The target is thymidylate kinase from Pseudomonadota.

Target sequence: MRRGLFISLEGGEGAGKSTQLKRLADRLKPRGEVVVTREPGGSPGAEAIRALLVTGAVDRWSPISETLLMYAARRDHIERTIEPALARGAIVLCDRFFDSTRAYQGAGGSAPAALIAALERDVVGDVRPDLTLILDMPVETGLARAAARGEGEARFEAKGLAFHQRLRAAFLAIAEAEPARCVLIDADAGIDEVEARIWRAVEARLA

Starting binder sequence: RRRRLRIVRRIRLRARGERYGDVPLVALVYDDGSVSVAAAYYENGDLKFEFFEFEADDDEELLAALEELLR

Predicted structure:
């Protein structure tokens, strides 16, 4: 069985990732099995860790502790959900992956780059997205949408405007540094228009 | 009470550092005159970020600040 395709969606709070993942999954279903998942989360163990990460005071965790918790959840998610799906040829659509840790804990937080690099090397290994869609949206618009929807990342939403502006800049910089994997999507548009932009990027990778 | 910062300009730059050669940078110019410059680059396999933030009231200030950054 050929290894499946791993697609991640990245971006700040309220960029529409979960909505767009559902639409993309529907478009991809005629081509085979599609697994829609998220981080932190996506397995029973990772969902338990998610609760620790996304709630509580903004300073609940040191940058290093937060990074280690993200990676504990990520390893369980890889072992229980992502790798088995890829091995059976499924397309995996993941709401956030290691670029979120680069941005939130690295650029925004102050977790050491060497720690994040070691975790990427030793925990992620070769289970990496083939395509990463970075959804870009004005910070205040995204935070307002996230608050209205109750997306369950309240601790990160509460970190303040300066933190979220740094996240936005970090995601754009990642796209510039890794243009073969990353496609920047202007998400400040209606749902149907953003879906069309995403499909063009995904369709090009299916050809 | 509200700040709706929109990127009015995105400037792709490359810095030639003595240590790293070409490093891609993105300068984000917002509608209130704030500027955020971000780089994501690899050093010995480690992905690192550098950020610079400043205000520029006009293009002359913007160019001067970017030129200093790229030196």
């Amino acid at each position: 069985m050929r290894r499946g395709l791993f697609i991640s969606l990245e971006g700040g709070e309220g960029a529409g990732k979960s909505t767009q993942l559902k639409r993309l999954a529907d478009r991809l279903k005629p081509r085979g099995e599609v697994v829609v998942t998220r981080e932190p989360g996506g397995s029973p163990g990772a969902e338990a860790i998610r609760a620790l990460l996304v709630t509580g005071a903004v300073d609940r965790w040191s940058p290093i502790s937060e990074t280690l918790l993200m990676y504990a959840a990520r390893r369980d998610h890889i072992e229980r959900t992502i790798e088995p799906a890829l091995a059976r040829g499924a397309i995996v659509l993941c709401d956030r992956f290691f670029d979120s840790t680069r941005a939130y804990q690295g650029a925004g937080g102050s977790a050491p780059a060497a720690l994040i690099a070691a975790l990427e090397r030793d925990v992620v290994g070769d289970v990496r997205p083939d395509l990463t869609l970075i959804l870009d949206m004005p910070v205040e618009t995204g935070l307002a949408r996230a608050a209205a929807r109750g997306e369950g990342e309240a601790r990160f939403e509460a970190k303040g405007l300066a933190f979220h502006q740094r996240l936005r800049a970090a995601f754009l910089a990642i796209a510039e540094a890794e243009p073969a994997r990353c496609v920047l999507i202007d998400a400040d548009a209606g749902i149907d228009e953003v879906e069309a932009r995403i499909w063009r990027a995904v369709e090009a990778r299916l050809a | 009470r509200r700040r709706r910062l929109r990127i009015v300009r995105r400037i792709r730059l490359r810095a030639r550092g003595e240590r790293y050669g070409d490093v891609p940078l993105v300068a984000l110019v917002y509608d209130d005159g704030s500027v955020s410059v971000a780089a994501a680059y690899y050093e010995n396999g480690d992905l690192k970020f550098e950020f610079f933030e400043f205000e520029a009231d006009d293009d002359e200030e913007l160019l001067a600040a970017l030129e200093e950054l790229l030196r």

All structures and binding outcomes described here are computed predictions, and none has been measured in an experiment.

## Mutant 1

The starting binder is the first template. What happens on mutating its Arg4 to Thr?

Prediction: The modelled interface improves. This loop position trades a backbone hydrogen bond to target Glu140 for packing against target Pro138, which the compact threonine may suit better than a long, flexible arginine. Thr4 joins the template.

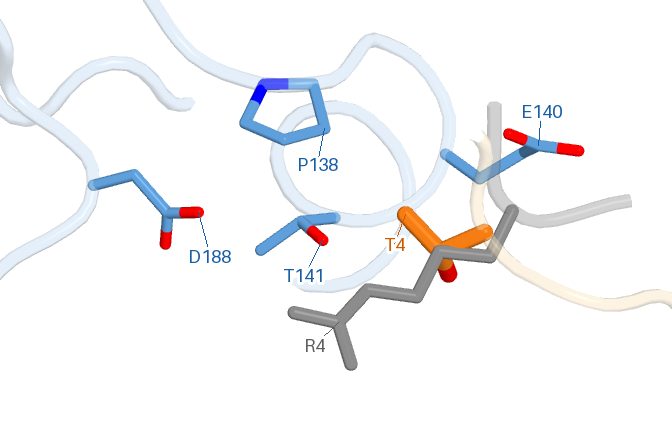
Binder Arg4 to Thr, with the old side chain gray, the new one orange, and target Pro138, Glu140, Thr141 and Asp188 blue. These views use one predicted model apiece and draw its polar contacts as dashes; the discussion ignores those that don't recur across predictions.

## Mutant 2

What is the effect of Phe49 to Tyr, in the binder's fourth strand?

Prediction: Computed binding goes down sharply, so Phe49 stays. The phenylalanine rests against target Arg102, Ala107, Ala170 and Ile174, whereas the tyrosine mutant cannot be placed reliably on the target. The added hydroxyl is probably hard to bury in this largely nonpolar site.

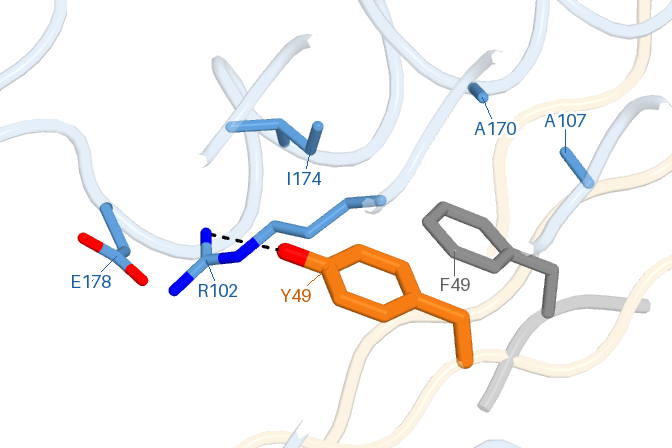
Binder Phe49 to Tyr, beside target Arg102, Ala107, Ala170, Ile174 and Glu178.

## Mutant 3

How does the binder respond to Leu28 to Glu, in its second strand?

Prediction: The modelled interface deteriorates, and the template keeps Leu28. Leucine touches target Ala169 and Leu172, but glutamate retains only Leu172, and binder Arg6 loses its salt bridge to target Asp188. A charged group seems poorly suited to this hydrophobic helix surface.

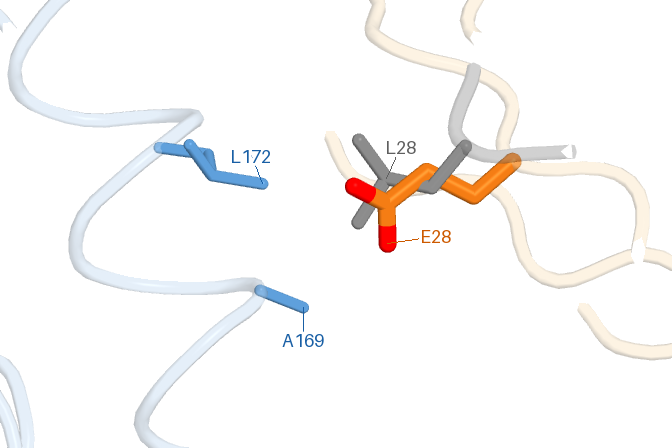
Binder Leu28 to Glu, with target Ala169 and Leu172.

## Mutant 4

What follows from Phe51 to Asp, in the binder's fourth strand?

Prediction: Predicted affinity falls steeply, and Phe51 is retained. Its ring lies against target Ala107, Arg166, Ala169 and Ala170, while the aspartate mutant has no dependable binding arrangement. A short carboxylate presumably cannot replace that broad nonpolar surface, even with an arginine nearby.

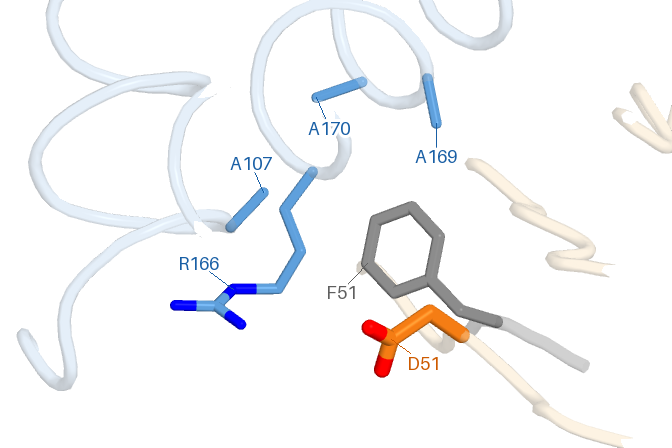
Binder Phe51 to Asp, near target Ala107, Arg166, Ala169 and Ala170.

## Mutant 5

How does the binder fare with Phe49 to His?

Prediction: The predicted effect is strongly negative, leaving the template as it is. Phenylalanine's packing with target Arg102, Ala107, Ala170 and Ile174 gives way to an uncertain placement of the binder. Histidine and tyrosine both bring polar atoms, suggesting that this site needs hydrophobicity and that an aromatic ring alone is insufficient.

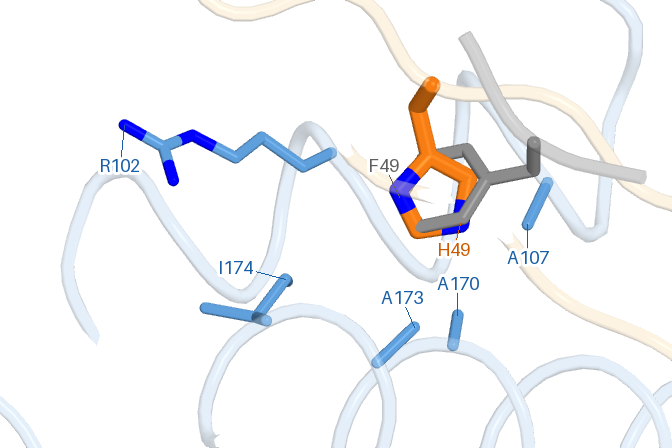
Binder Phe49 to His, among target Arg102, Ala107, Ala170, Ala173 and Ile174.

## Mutant 6

What comes of pairing Pro24 to Val, in the binder's second strand, with Lys48 to Leu, in its fourth?

Prediction: Predicted affinity rises, and both mutations enter the template. Val24 touches target Glu176 as proline does, while Leu48 keeps lysine's contact with target Ala113 and adds Ala117. The binder shifts, bringing its Val26 onto target Ala173 and its Tyr30 onto target Gln165 as some other contacts lapse. Valine may favor the strand and leucine the nonpolar alanines, but this mutant cannot separate their contributions.

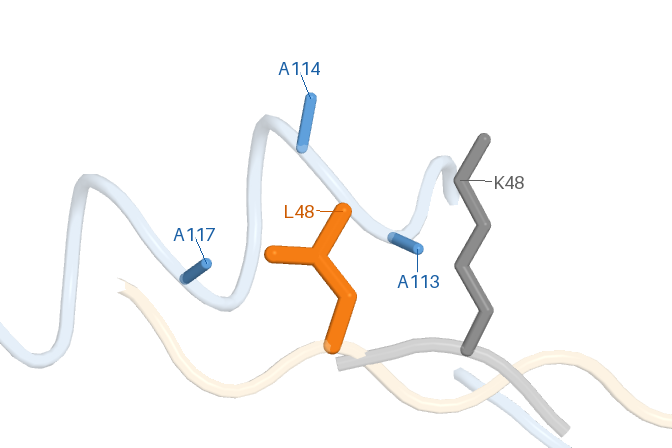
Binder Lys48 to Leu, with target Ala113, Ala114 and Ala117.

## Mutant 7

What does Ala65 to Lys do in the binder's helix?

Prediction: Computed binding is about the same, and Ala65 remains. Neither residue makes lasting contact with the target, which plausibly explains the indifference. A hydrogen bond appears between binder Tyr30 and target Gln165 without evident benefit.

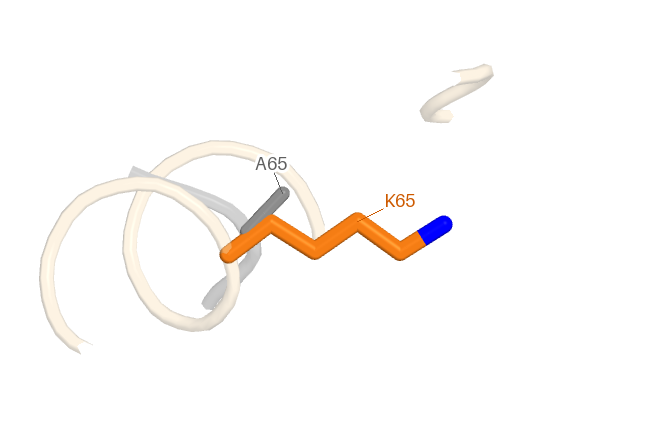
Binder Ala65 to Lys, with no target residue close enough to draw.

## Mutant 8

What results from Ala39 to Ile, in the binder's third strand?

Prediction: Computed binding goes up, and Ile39 is carried forward. Neither side chain consistently touches the target, so direct contact does not explain the gain. Elsewhere, binder Val24 and Asp46 gain packing with target Ala177 and Arg121, respectively, while binder Ile7 leaves target Arg168. Isoleucine favors strands and may act by steadying the sheet.

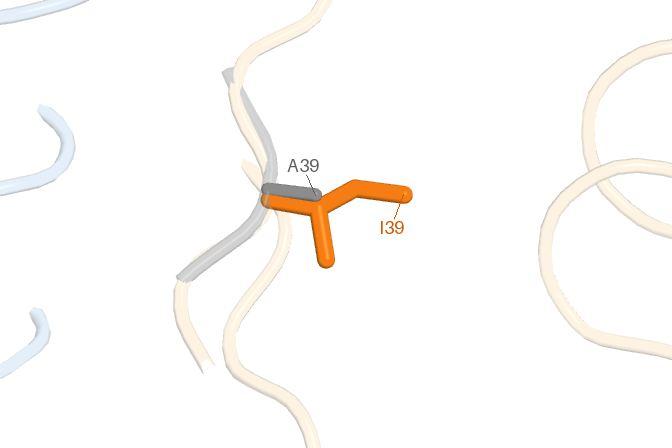
Binder Ala39 to Ile, with no target residue near enough to show.

## Mutant 9

How does Val26 to Leu, in the binder's second strand, compare with the template?

Prediction: Predicted affinity is essentially unchanged, so Val26 stays. Both hydrophobic side chains cover target Leu172 and Ala173. Some contacts elsewhere disappear at little apparent cost, including the salt bridge from binder Arg10 to target Asp136.

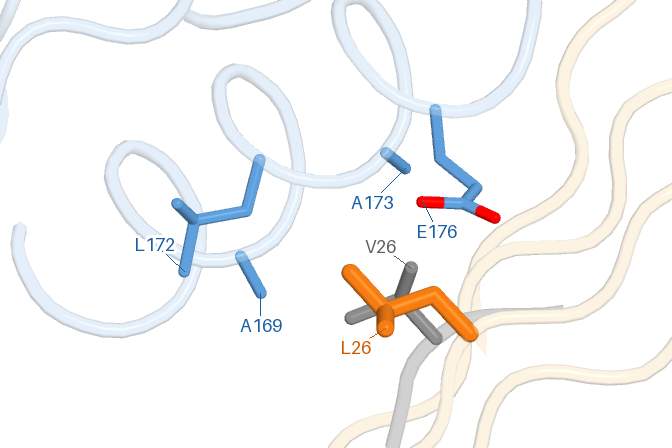
Binder Val26 to Leu, alongside target Ala169, Leu172, Ala173 and Glu176.

## Mutant 10

What happens with Ala40 to Leu, in the binder's third strand?

Prediction: The modelled interface deteriorates greatly, and Ala40 is kept. Alanine only grazes target Ala177, whereas leucine meets target Ala173, Ile174 and Ala177. The added contacts do not explain the loss by themselves, but extra bulk may stop the sheet from settling against the target helix.

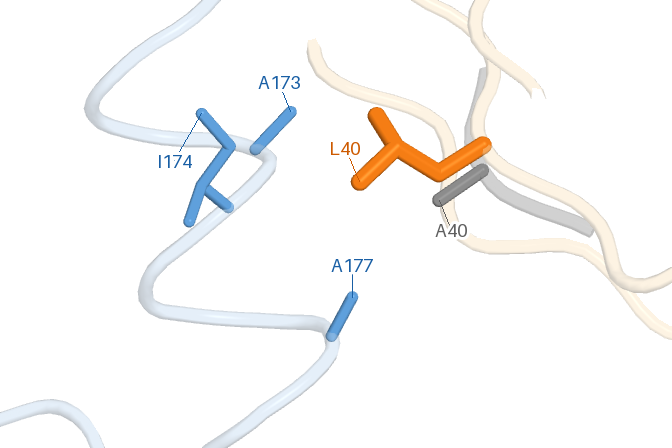
Binder Ala40 to Leu, facing target Ala173, Ile174 and Ala177.

## Mutant 11

What is the joint effect of Asp46 to Pro and Leu47 to Met, in the binder's fourth strand?

Prediction: Computed binding goes far down, and neither mutation is adopted. Pro46 still touches target Ala117 and Arg121 but lacks aspartate's salt bridge to Arg121. Met47 keeps leucine's contact with target Glu178 and adds Ala177. The lost charge pair or proline's disruption of strand hydrogen bonding could be responsible, though methionine cannot be excluded.

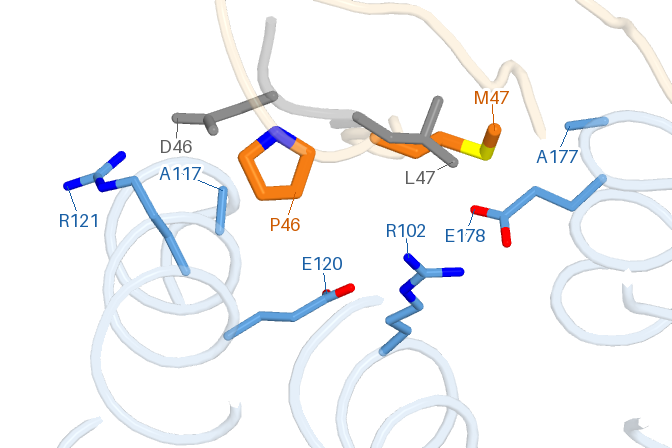
Binder Asp46 to Pro and Leu47 to Met, with target residues including Ala117, Arg121, Ala177 and Glu178.

## Mutant 12

How does the binder respond to Leu48 to Ser?

Prediction: The predicted effect is negative, so the template retains Leu48. Leucine sits against target Ala113 and Ala117, which serine hardly reaches, and binder Asp46 also loses its packing with target Arg121. Serine is probably too small and polar for this alanine patch.

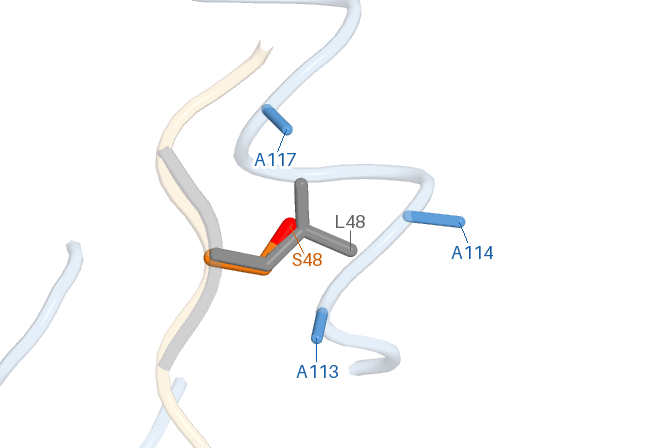
Binder Leu48 to Ser, near target Ala113, Ala114 and Ala117.

## Mutant 13

What do Ala40 to Ile and Asp46 to Glu do together in the binder?

Prediction: There is a large fall in predicted affinity, and both are discarded. Glu46 preserves aspartate's contacts, including the salt bridge to target Arg121. Ile40 presses on target Ala173 and Ala177, while binder Val24 loses target Ala177 and binder Val26 loses target Leu172. Crowding at position 40 would fit the earlier leucine result, although neither mutation is isolated here.

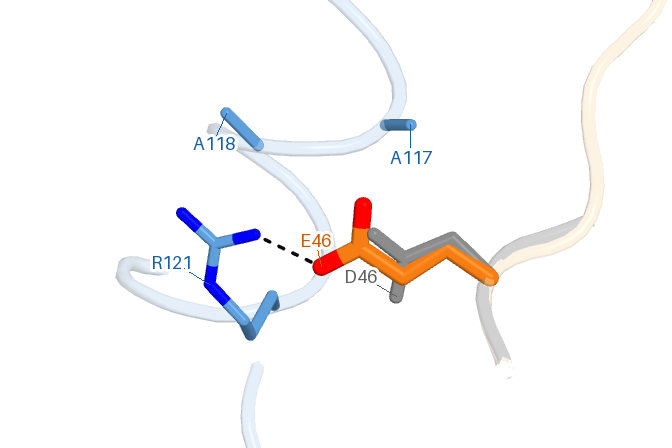
Binder Asp46 to Glu, with target Ala117, Ala118 and Arg121.

## Mutant 14

What follows when the binder combines Leu28 to Val with Glu50 to Ala?

Prediction: The predicted effect is roughly neutral, and the template is unchanged. Val28 holds on to target Ala169 but gives up Leu172. In the fourth strand, Glu50 merely brushes target Ala113, and Ala50 has no regular partner. In this pairing at least, position 28 seems to tolerate a smaller side chain that remains nonpolar.

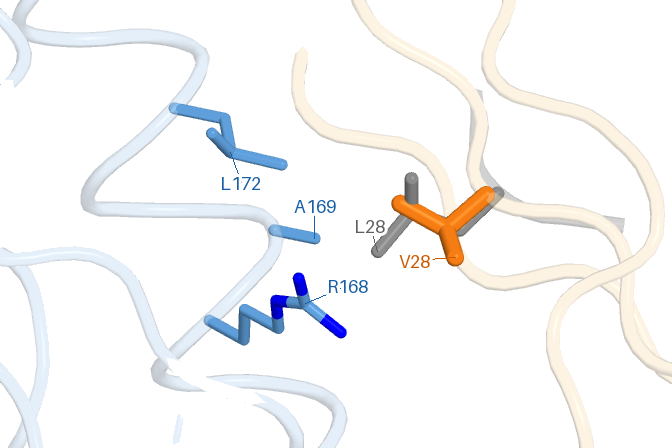
Binder Leu28 to Val, beside target Arg168, Ala169 and Leu172.

## Mutant 15

What is the effect of Val24 to Pro, which restores the binder's starting residue?

Prediction: The modelled interface deteriorates severely, so Val24 stays. Valine lies against target Glu176 and Ala177, but proline now makes no sustained contact, and binder Arg14 loses its hydrogen bond to the backbone of target Glu176. Valine therefore matters in its own right in this template, perhaps because proline lacks the backbone NH used in strand pairing.

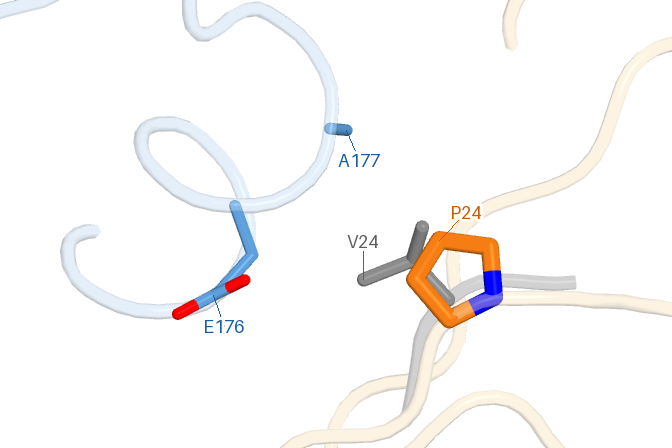
Binder Val24 to Pro, with target Glu176 and Ala177.

## Mutant 16

What comes of Leu5 to Asp, in the binder's N-terminal loop?

Prediction: The predicted effect is positive, and Asp5 joins the template. Leucine only skims target Glu140, Leu161 and Gln165. Aspartate hydrogen bonds to the backbone of target Val139 and Glu140, and also to target Gln165. Binder Arg3 gains contacts with target Leu161, Ala162 and Gln165, while binder Thr4 loses packing with target Glu140. The new bonds appear to outweigh repulsion from that glutamate's nearby negative charge.

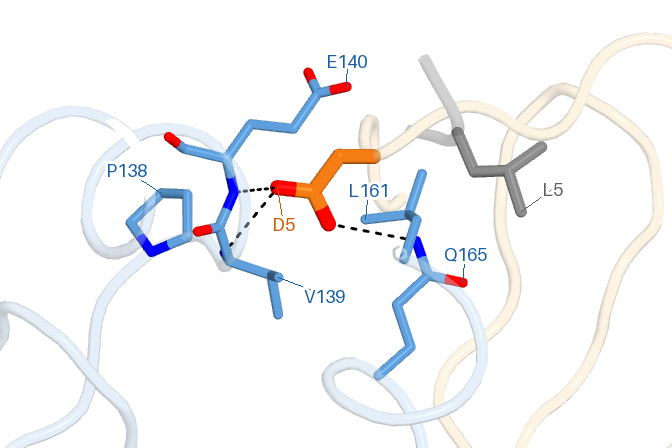
Binder Leu5 to Asp, among target Pro138, Val139, Glu140, Leu161 and Gln165.

## Mutant 17

How does the binder fare with Arg14 to Glu, in its first strand, plus Glu50 to Ile?

Prediction: Predicted affinity falls markedly, and neither mutation is kept. Arg14 forms a salt bridge with target Glu176 and a hydrogen bond to its backbone, and Glu14 loses both. Position 50 stays at the fringe of target Ala113. Charge reversal near an acidic partner is the likelier cause, though the two mutations are not separated.

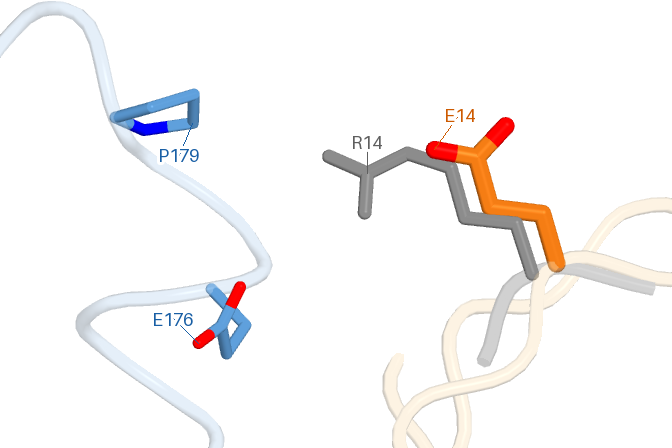
Binder Arg14 to Glu, near target Glu176 and Pro179.

## The final design

The best design overall is mutant 16, whose predicted binding is far better than that of the starting binder. It carries Arg4 to Thr, Leu5 to Asp, Pro24 to Val, Ala39 to Ile and Lys48 to Leu.

Final binder sequence: RRRTDRIVRRIRLRARGERYGDVVLVALVYDDGSVSVAIAYYENGDLLFEFFEFEADDDEELLAALEELLR

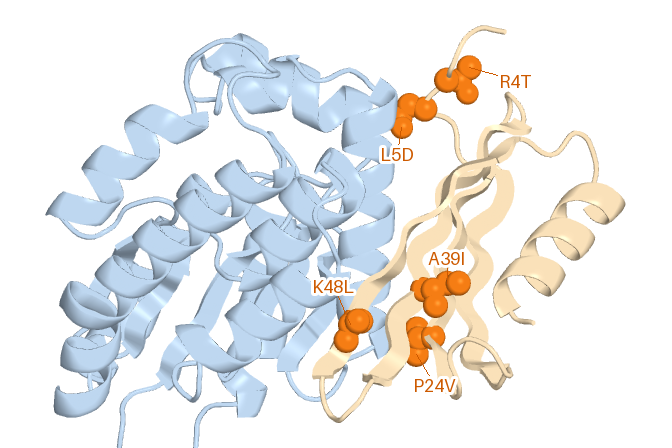
The final complex, with the target pale blue, the binder pale orange, and side chains that differ from the start as orange spheres.

## What this target wants from a binder

The predictions favor a sheet that lays nonpolar side chains across the target's helices. In the final design, binder Phe49 meets target Arg102, Ala173 and Ile174, and binder Phe51 meets target Gly106, Ala107 and Ala170. Binder Leu48 covers target Ala113 and Ala117, while binder positions 26 and 28 suit aliphatic residues around target Leu172, with some latitude in size. The binder's strand-favoring Val24 and Ile39 are also preferred, the latter without steady target contact.

Around this core, the predictions favor matched polar groups. Binder Arg12 and Arg14 pair with target Glu176, binder Asp46 with target Arg121, and binder Glu53 with target Arg166, although no mutant tests any of these alone. In the binder's loop, threonine is preferred at position 4 and aspartate at position 5, where it can bond to the backbone of target Val139 and Glu140.

The binder changes to avoid, by these predictions, are polar replacements for Phe49 or Phe51, a negative charge at 28, serine at 48, proline at 24 and bulk at 40. Paired mutations also argue, less conclusively, against proline at 46 and an acidic residue at 14.